A minibinder against the adenylate kinase isoenzyme 6 homolog of Dictyostelium discoideum

A methionine marked the site on the target, the adenylate kinase isoenzyme 6 homolog of Dictyostelium discoideum. It lay beside an isoleucine on a largely helical surface, in a nonpolar patch bordered by acidic side chains.

Target sequence: MNIKRNKPNILITGTPGTGKTSLAGVIASNNEMNHIDISSAVKEKELHDGWDSEFQCYILDEDKVCDEFEDVMVKGGNVVDHHGCEWFPERWFDLVIVLRTDIKILNDRLEKRNYNQHKITNNLDCEIMQVILDEARNSYKQEIVVELPSTTLEDNENNQNFISQWIQNWYEKNN

Starting binder: MSEIEFYMKMAENFKRVKSLVEKEGKTLDEVEEIAKKEDNEPAAVLVEKMKNYPIYRDLGGKLQ

Co-folded model of the target and the binder:
């Protein structure tokens, strides 16, 4: 049984380093929505199967994440940021944003994060091969998947404006 | 050529490589041979990575 939401749910996804967390935070703050940072929640709430020393990250437990967030996602009003998208229930999201960043800029950002070289290389490969974009297009209806550039400050401003306008249109359509 | 310049050239080749597979029906092996004949090393390396990169694996939870 699916109860119609009074507020939308938005996924902001993309390769690590594309600016998901910053954009999700600003959108959530500006629109009175909850920012759900999946990576932080996995760590804080122990929604994982341990630590991967090769990639220096937690091994996310998808079922635990889905169980943890089901009730808040049913209520709506969430901006979720995560570097993946395909394992979430499709019914959770009204909009899926896939952020894209030029490789030179992405590399610079990942180096500033002090990732080891294997982690940097793996994320650059992911962005080059458009893995997250393809996963979004295979997992969600085409009309709710939006690819947005996230290389420059102007890109960030345009993205905020686009998503804020989308949210207002959503409220008009659903009221 | 620096390592990042090589990655940038790999990225430049992705749209063409994907079009050869999706629009022209070529296998990744065929596209790799095309890249090698053109002496396009970044494209050849890209295709090799694509052959070994599991597009169907769940990368979201295991790559941070």
């Amino acid at each position: 049984m699916n109860i119609k939401r009074n507020k939308p749910n938005i996924l902001i996804t993309g390769t690590p380093g594309t600016g998901k967390t910053s954009l999700a935070g600003v959108i959530a703050s500006n629109n009175e929505m909850n920012h759900i940072d999946i990576s932080s929640a996995v760590k804080e709430k122990e929604l994982h199967d341990g630590w991967d020393s090769e990639f220096q990250c937690y091994i996310l437990d998808e079922d635990k994440v889905c169980d943890e967030f089901e009730d808040v996602m049913v209520k709506g009003g969430n901006v979720v940021d995560h570097h993946g998208c395909e394992w979430f229930p499709e019914r959770w999201f009204d909009l899926v944003i896939v952020l894209r960043t030029d490789i030179k800029i992405l590399n610079d950002r990942l180096e500033k994060r002090n990732y080891n070289q294997h982690k940097i290389t793996n994320n650059l490969d992911c962005e080059i091969m458009q893995v997250i974009l393809d996963e979004a297009r295979n997992s969600y209806k085409q009309e709710i998947v939006v690819e947005l550039p996230s290389t420059t400050l102007e890109d960030n401003e345009n993205n905020q404006n686009f998503i804020s306008q989308w949210i207002q249109n959503w409220y008009e359509k659903n009221n | 050529m620096s390592e990042i310049e090589f990655y940038m050239k790999m990225a430049e080749n992705f749209k063409r490589v994907k079009s050869l597979v999706e629009k022209e029906g070529k296998t990744l092996d065929e596209v790799e041979e095309i890249a090698k004949k053109e002496d396009n090393e970044p494209a050849a390396v890209l295709v090799e990575k694509m052959k070994n990169y599991p597009i169907y694996r769940d990368l979201g939870g295991k790559l941070q």

All structures and binding changes described here were computed, and none was measured in a laboratory. The binder had 64 residues, so higher numbers below belong to the target and the rest to the binder.

Initially, the binder's first helix ran from Ile4, against the target's Ile103, to Lys18, paired with Asp134. Met50 of the third helix and Tyr53 of the following loop rested on Met129. Each candidate was made from the running best and compared with it.

For the variant with Val17→Ile and Val21→Leu, the predicted strength of binding stayed about the same. Neither first-helix position made lasting contact with the target before or after. The binder shifted, gaining contacts such as Leu46 against Ile128 and losing others such as Tyr53 against Met129. The starting design remained the running best.

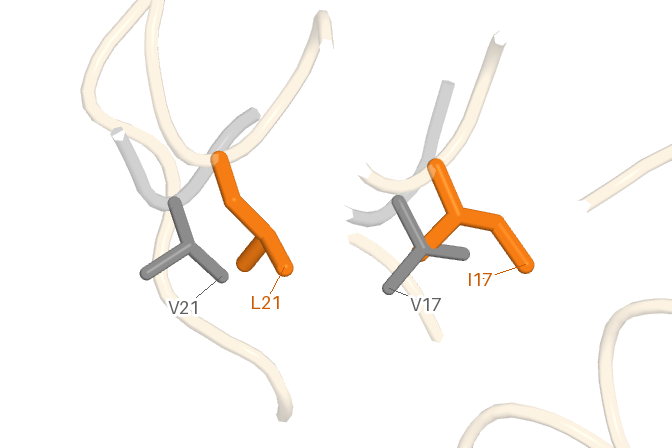
Val17→Ile and Val21→Leu, with old side chains gray and new ones orange; target residues, blue in the close-ups, were too distant to draw here. Here and below, any dashes link polar atoms that lie close in one sampled model; the text follows the consensus of the predictions, so the two can differ.

Put simply, Tyr53→Val with Leu63→Ser made the binder stick more tightly in the prediction. The smaller valine kept hold of Met129 but no longer reached Val131, while Tyr56 settled against Asp134. Position 63, further along the loop, stayed free of the target. The loop may have seated itself better, though neither substitution could be credited alone. Both were carried forward.

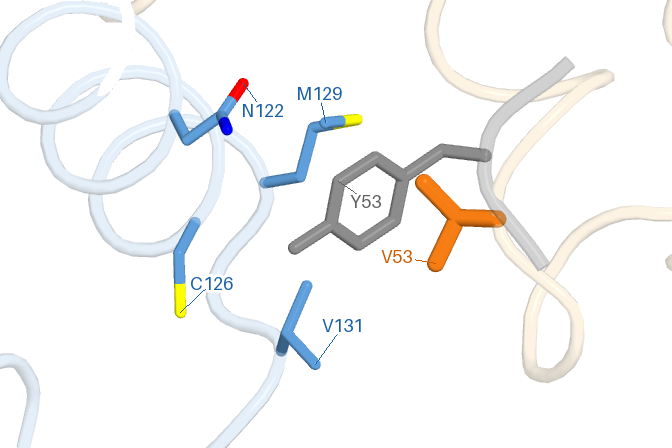
Tyr53→Val beside the target's Asn122, Cys126, Met129 and Val131.

The prediction for Tyr7→His with Phe14→Gly was essentially unaltered binding. In the first helix, histidine preserved the ring contact with Leu124 and Ile128 and hydrogen-bonded to Asp125 instead of Thr121. Glycine gave up the phenylalanine's contact with Met129 and Gln130. New hydrogen bonds, from Glu3 to Thr121 and from Lys18 to the Met129 backbone, may have compensated. Neither substitution was kept.

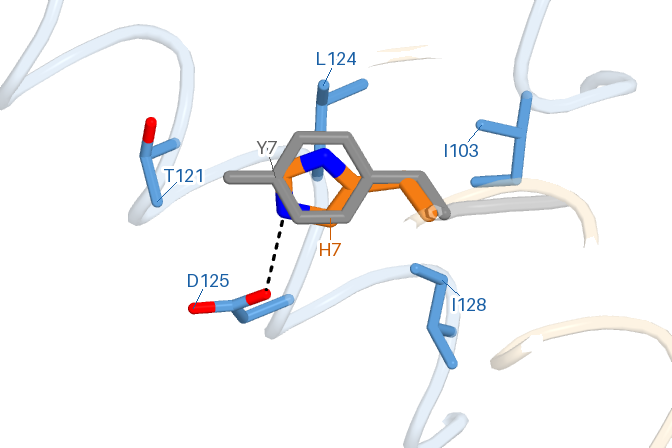
Tyr7→His among the target's Thr121, Leu124, Asp125 and Ile128.

Within the binder, Leu28→Phe and Asp39→Gly increased the computed affinity. Neither position, in the second helix and the loop after it, engaged the target, although Leu46 of the third helix now met Met129. Any effect was presumably indirect, perhaps through the arrangement of the helices. This candidate became the running best.

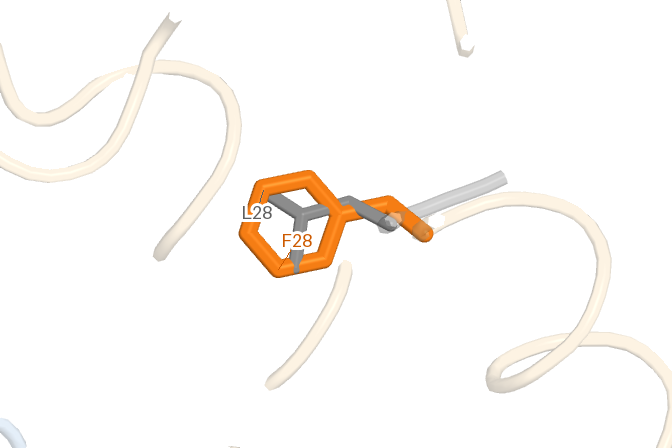
Leu28→Phe, with no target residue near enough to show.

With Lys15→Glu, Val17→Ile, Val21→Leu and Ser63→Pro, the modelled strength of binding grew. Glu15 in the first helix formed a hydrogen bond to Gln130, where lysine had found no lasting partner. A carboxylate is a good acceptor, so this bond plausibly helped, but the other three substitutions could have contributed without touching the target. All four were carried forward.

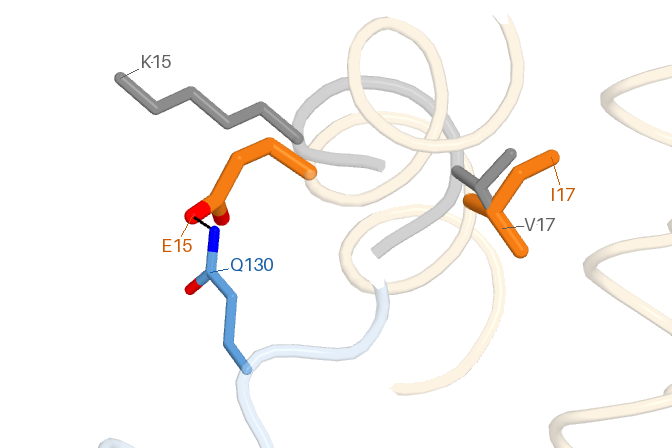
Lys15→Glu and Val17→Ile, with the target's Gln130.

In short, Asn13→Glu, Asp29→Glu, Ile55→Glu and Tyr56→Phe were predicted to make the binder hold far less tightly. In the loop, Ile55 had lain against Val131 and Glu135, whereas glutamate brought a like charge near Glu135. Phe56 stayed on Met129 but, lacking the hydroxyl, lost the hydrogen bonds to Asp134 and the backbone of Met129 and Gln130. The Lys18 salt bridge also disappeared. Positions 13 and 29 lay outside the interface, making the loop changes the likelier cause. The candidate was discarded.

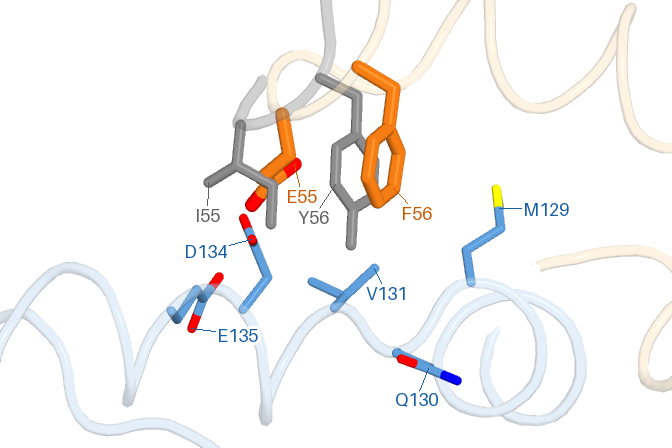
Tyr56→Phe and Ile55→Glu facing the target's Met129, Gln130, Val131, Asp134 and Glu135.

The computed result for Phe28→Leu, Lys37→Glu, Val47→Ile and Ile55→Val was greatly impaired binding. Only position 55 had touched the target, and valine, one carbon shorter, lost both Val131 and Glu135. Neighboring Tyr56 ceased to pack against Met129 and Asp134, and Lys18 approached the similarly charged Arg137. A loosened loop was a plausible explanation, though the three helical substitutions may have shared responsibility. None was retained.

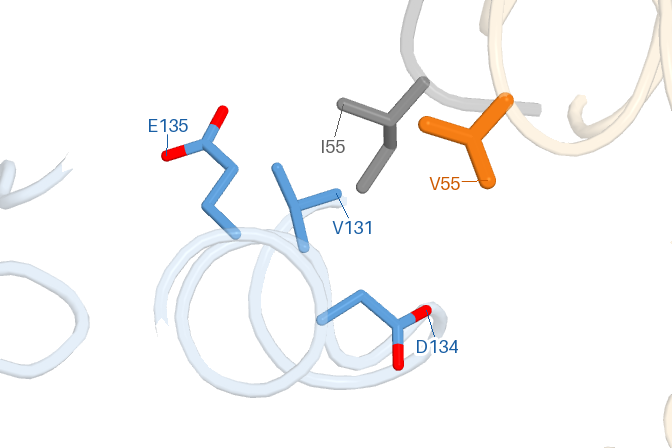
Ile55→Val near the target's Val131, Asp134 and Glu135.

Together, Glu3→Leu, Lys37→Glu, Val53→Lys and Ile55→Glu sharply decreased the predicted affinity. The binder could no longer be placed reliably, so its new contacts were unknown. Val53 had covered Met129, and Ile55 had covered Val131 and Glu135; putting charges at both positions may have undermined the loop's nonpolar face. The running best stood.

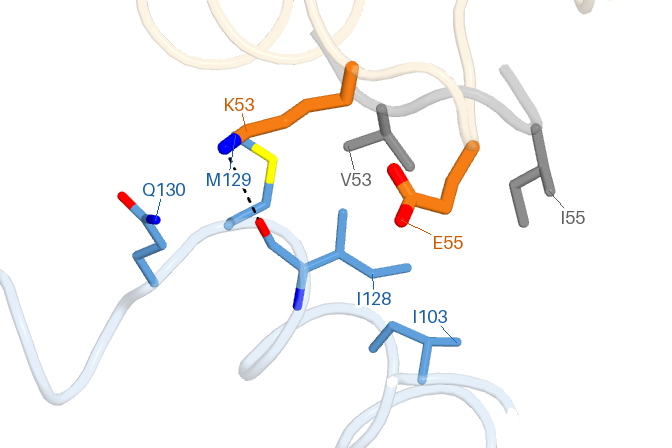
Val53→Lys and Ile55→Glu, with the old binder laid onto the new pose, near the target's Ile103, Ile128, Met129 and Gln130.

For the candidate with Lys18→Tyr and Met50→Leu, the expected strength of binding shrank. Leucine still rested on Met129, as methionine had, but the uncharged tyrosine gave up the salt bridge to Asp134 and found nothing in return. The lost charge pair seemed the simpler explanation, although a poorer fit at position 50 remained possible. Both were dropped.

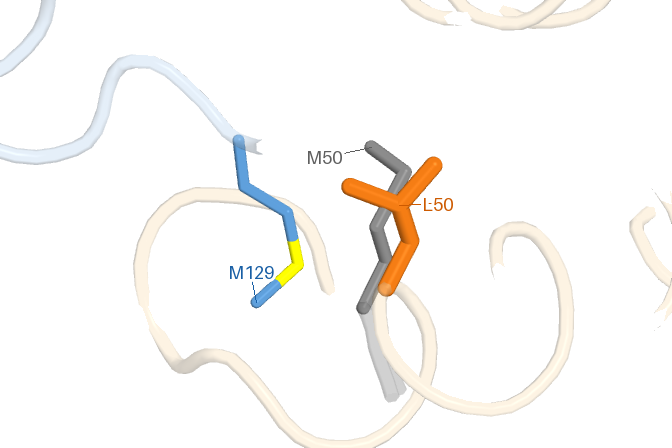
Met50→Leu against the target's Met129.

Put simply, Ala44→Val with Asp58→Glu left the modelled binder sticking much as before. Neither the third-helix position nor the loop position engaged the target in either form, consistent with modest changes being tolerated outside the interface. The running best was unchanged.

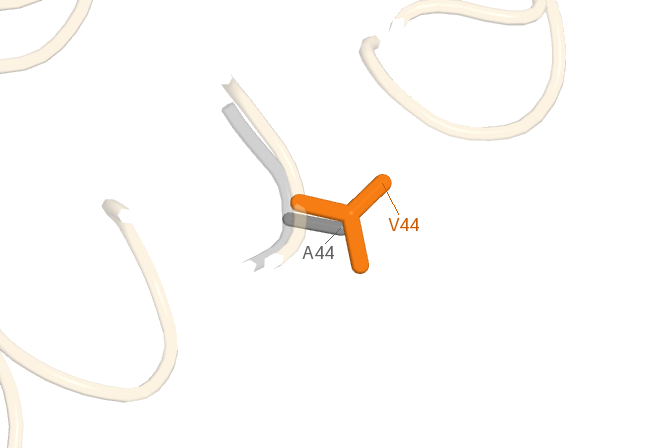
Ala44→Val, with no target residue within drawing distance.

The prediction for Ile4→Glu with Val53→Leu was severely impaired binding. Ile4 had spanned Ile103, Lys104 and Asn107. Glutamate kept only Lys104, forming a salt bridge with it but also coming close to the acidic Asp108. Leu53 stayed on Met129, while Met8 lost Ile103 and Ile55 lost Val131 and Glu135. The new charge pair apparently could not repay the packing lost at both ends of the site, and the candidate was set aside.

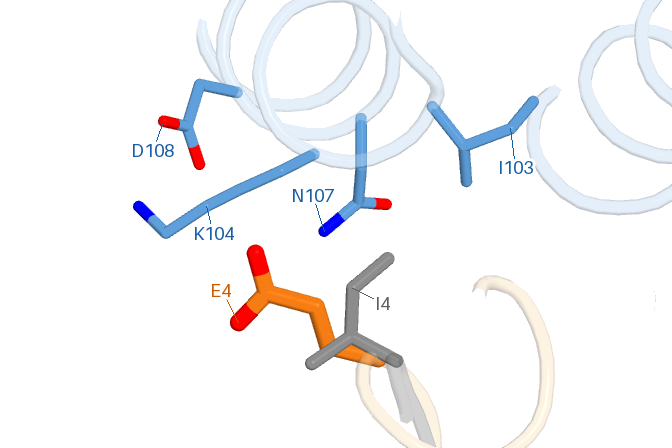
Ile4→Glu among the target's Ile103, Lys104, Asn107 and Asp108.

Within the binder, Lys49→Leu and Ile55→His decreased the computed affinity. Leucine in the third helix retained Met129 but could not replace lysine's salt bridge to Asp125. Histidine kept the isoleucine's partners and hydrogen-bonded to Asp134, while Tyr56 lost its own bond to that aspartate, suggesting competition between them. Leu46 also left Met129. Neither substitution was adopted.

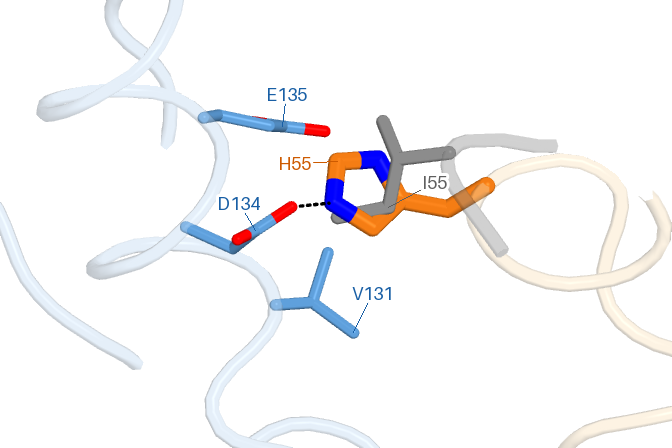
Ile55→His beside the target's Val131, Asp134 and Glu135.

With Glu3→Phe, Met10→Leu, Leu46→Lys and Val53→Tyr, the predicted strength of binding fell steeply. No dependable arrangement of the complex emerged, so the new contacts could not explain the result. Previously Glu3 had been free of the target, Met10 had lain against Ile128, and Leu46 and Val53 had both met Met129. A charge at position 46, beside that methionine, was one possible cause. The candidate was dropped.

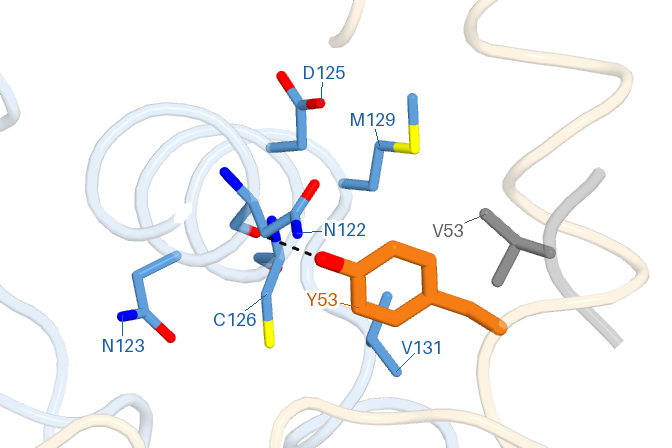
Val53→Tyr near the target's Asn122, Asp125, Cys126, Met129 and Val131.

In short, Tyr7→Ile with Ile55→Tyr was expected to make the binder stick far less tightly. Ile7 retained Leu124 but lost Ile128 and the hydrogen bond to Thr121, and nearby Ile4 and Met8 came away from Ile103. Tyr55 made no lasting contact where isoleucine had met Val131 and Glu135. Side-chain shape probably mattered, although the two effects could not be separated. The running best stood.

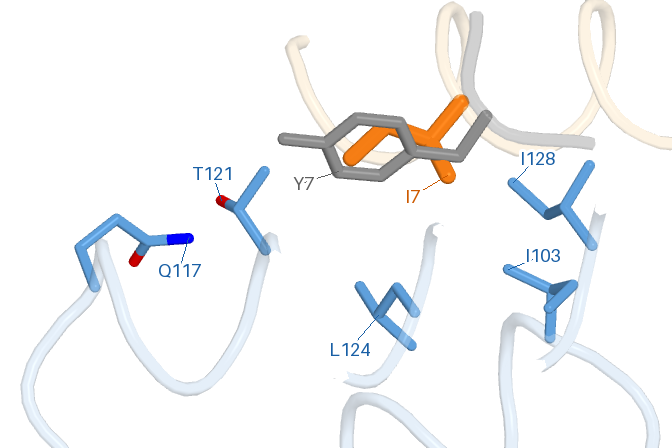
Tyr7→Ile with the target's Ile103, Thr121, Leu124 and Ile128.

The computed result for Met8→Glu with Tyr56→Phe was greatly impaired binding. Glu8 still touched Ile103, but set a charge against a nonpolar side chain. Phe56 again kept Met129 while forfeiting the tyrosine's hydrogen bonds, and Ile55 slipped from Glu135. This pointed to a role for the hydroxyl, although its removal had again come with another potentially disruptive change. Both substitutions were discarded.

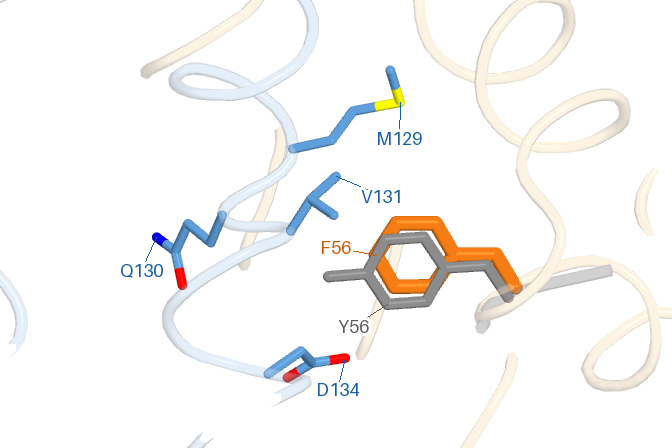
Tyr56→Phe beside the target's Met129, Gln130, Val131 and Asp134.

Together, Ile4→Leu and Ile55→Ser lowered the binder's modelled affinity. Leucine, branched one carbon further from the backbone, kept Lys104 and Asn107 but missed Ile103. Serine exchanged the packing on Val131 and Glu135 for a hydrogen bond to Asp134, and Tyr56 lost its bond there, as it had beside histidine. Nonpolar contact thus seemed to have been surrendered for no net polar gain. The candidate was not kept.

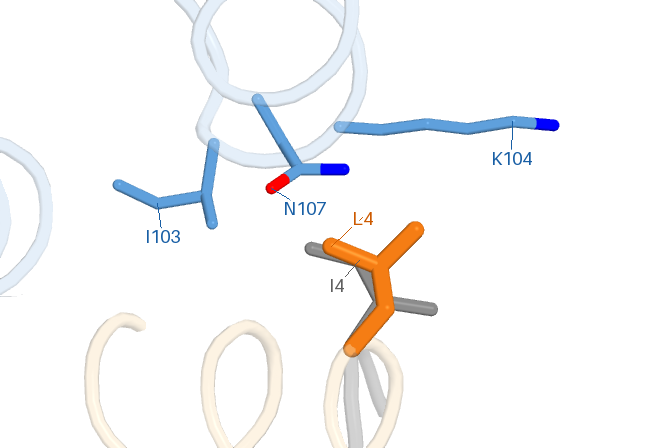
Ile4→Leu beside the target's Ile103, Lys104 and Asn107.

For the variant with Ile4→Leu and Val53→Lys, the predicted strength of binding declined. Leu4 once more missed Ile103, suggesting that isoleucine's branching suited this spot. Lys53 stayed against Met129, presumably through its hydrocarbon stem, but Ile55 lost Val131. Either loss could have contributed, and the running best was retained.

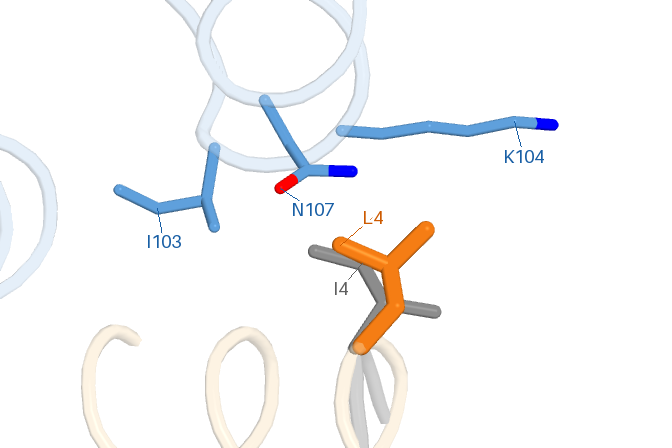
Ile4→Leu facing the target's Ile103, Lys104 and Asn107.

Put simply, Gly39→Asp with Val53→Tyr left the binder holding about as tightly in the prediction. Both restored starting residues. Position 39 stayed clear of the target, while Tyr53 kept Met129 and took over Val131 from Ile55, apparently an even trade. This cautioned against crediting the earlier gains to Gly39 or Val53 alone. The running best was unchanged.

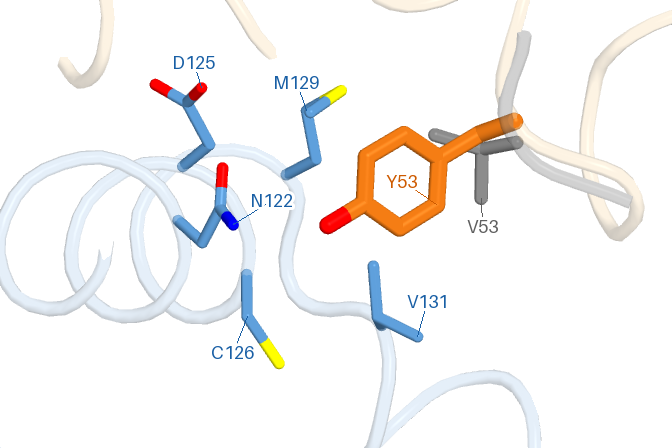
Val53→Tyr among the target's Asn122, Asp125, Cys126, Met129 and Val131.

The prediction for Val47→Ile, Val53→Tyr, Asp58→Glu and Pro63→Leu was impaired binding. Tyr53 again covered Met129 and took Val131 from Ile55, and this time Leu46 also left Met129. Positions 47, 58 and 63 had no lasting target partner in either form. Because Tyr53 and Glu58 had each been tolerated in another candidate, an indirect effect of Ile47 or Leu63 was plausible, though the contacts did not settle it. The candidate was set aside.

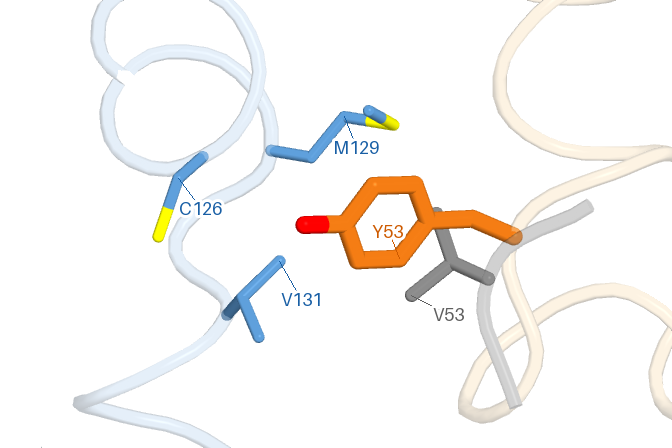
Val53→Tyr beside the target's Cys126, Met129 and Val131.

The best design overall carried Lys15→Glu, Val17→Ile, Val21→Leu, Leu28→Phe, Asp39→Gly, Tyr53→Val and, by way of serine, Leu63→Pro. It was predicted to bind far better than the starting binder, and its interface was modelled with confidence.

Final binder: MSEIEFYMKMAENFERIKSLLEKEGKTFDEVEEIAKKEGNEPAAVLVEKMKNVPIYRDLGGKPQ

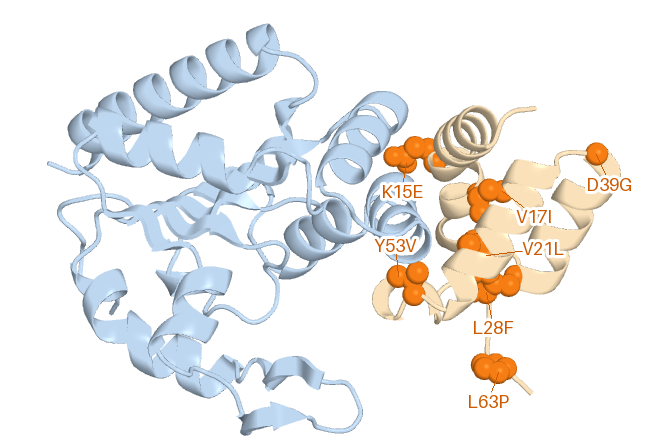
The whole final complex, with the target pale blue, the binder pale orange and the side chains that differ from the start as orange spheres.

The predictions favored a binder that surrounded the target's Ile128 and Met129 with nonpolar surface. Tyr7, Met10 and Ala11 covered the isoleucine, while Leu46, Met50, Val53 and Tyr56 gathered around the methionine, joined by Phe14, whose loss was tolerated alongside His7. At the two ends of the site they favored isoleucine, at position 4 against Ile103 and at position 55 against Val131. Every candidate that replaced either had weaker computed binding, although none changed that residue alone.

Around this core, the predictions favored well-placed polar groups: a hydrogen-bonding ring at position 7, an acceptor at position 15 for Gln130, lysines at positions 18 and 49 for Asp134 and Asp125, and the Tyr56 hydroxyl for Asp134 and the backbone of Met129 and Gln130. They weighed against acidic side chains at positions 4, 8 and 55, against lysine at position 46, and against new polar bonds gained at the cost of existing packing or of a neighbor's hydrogen bond.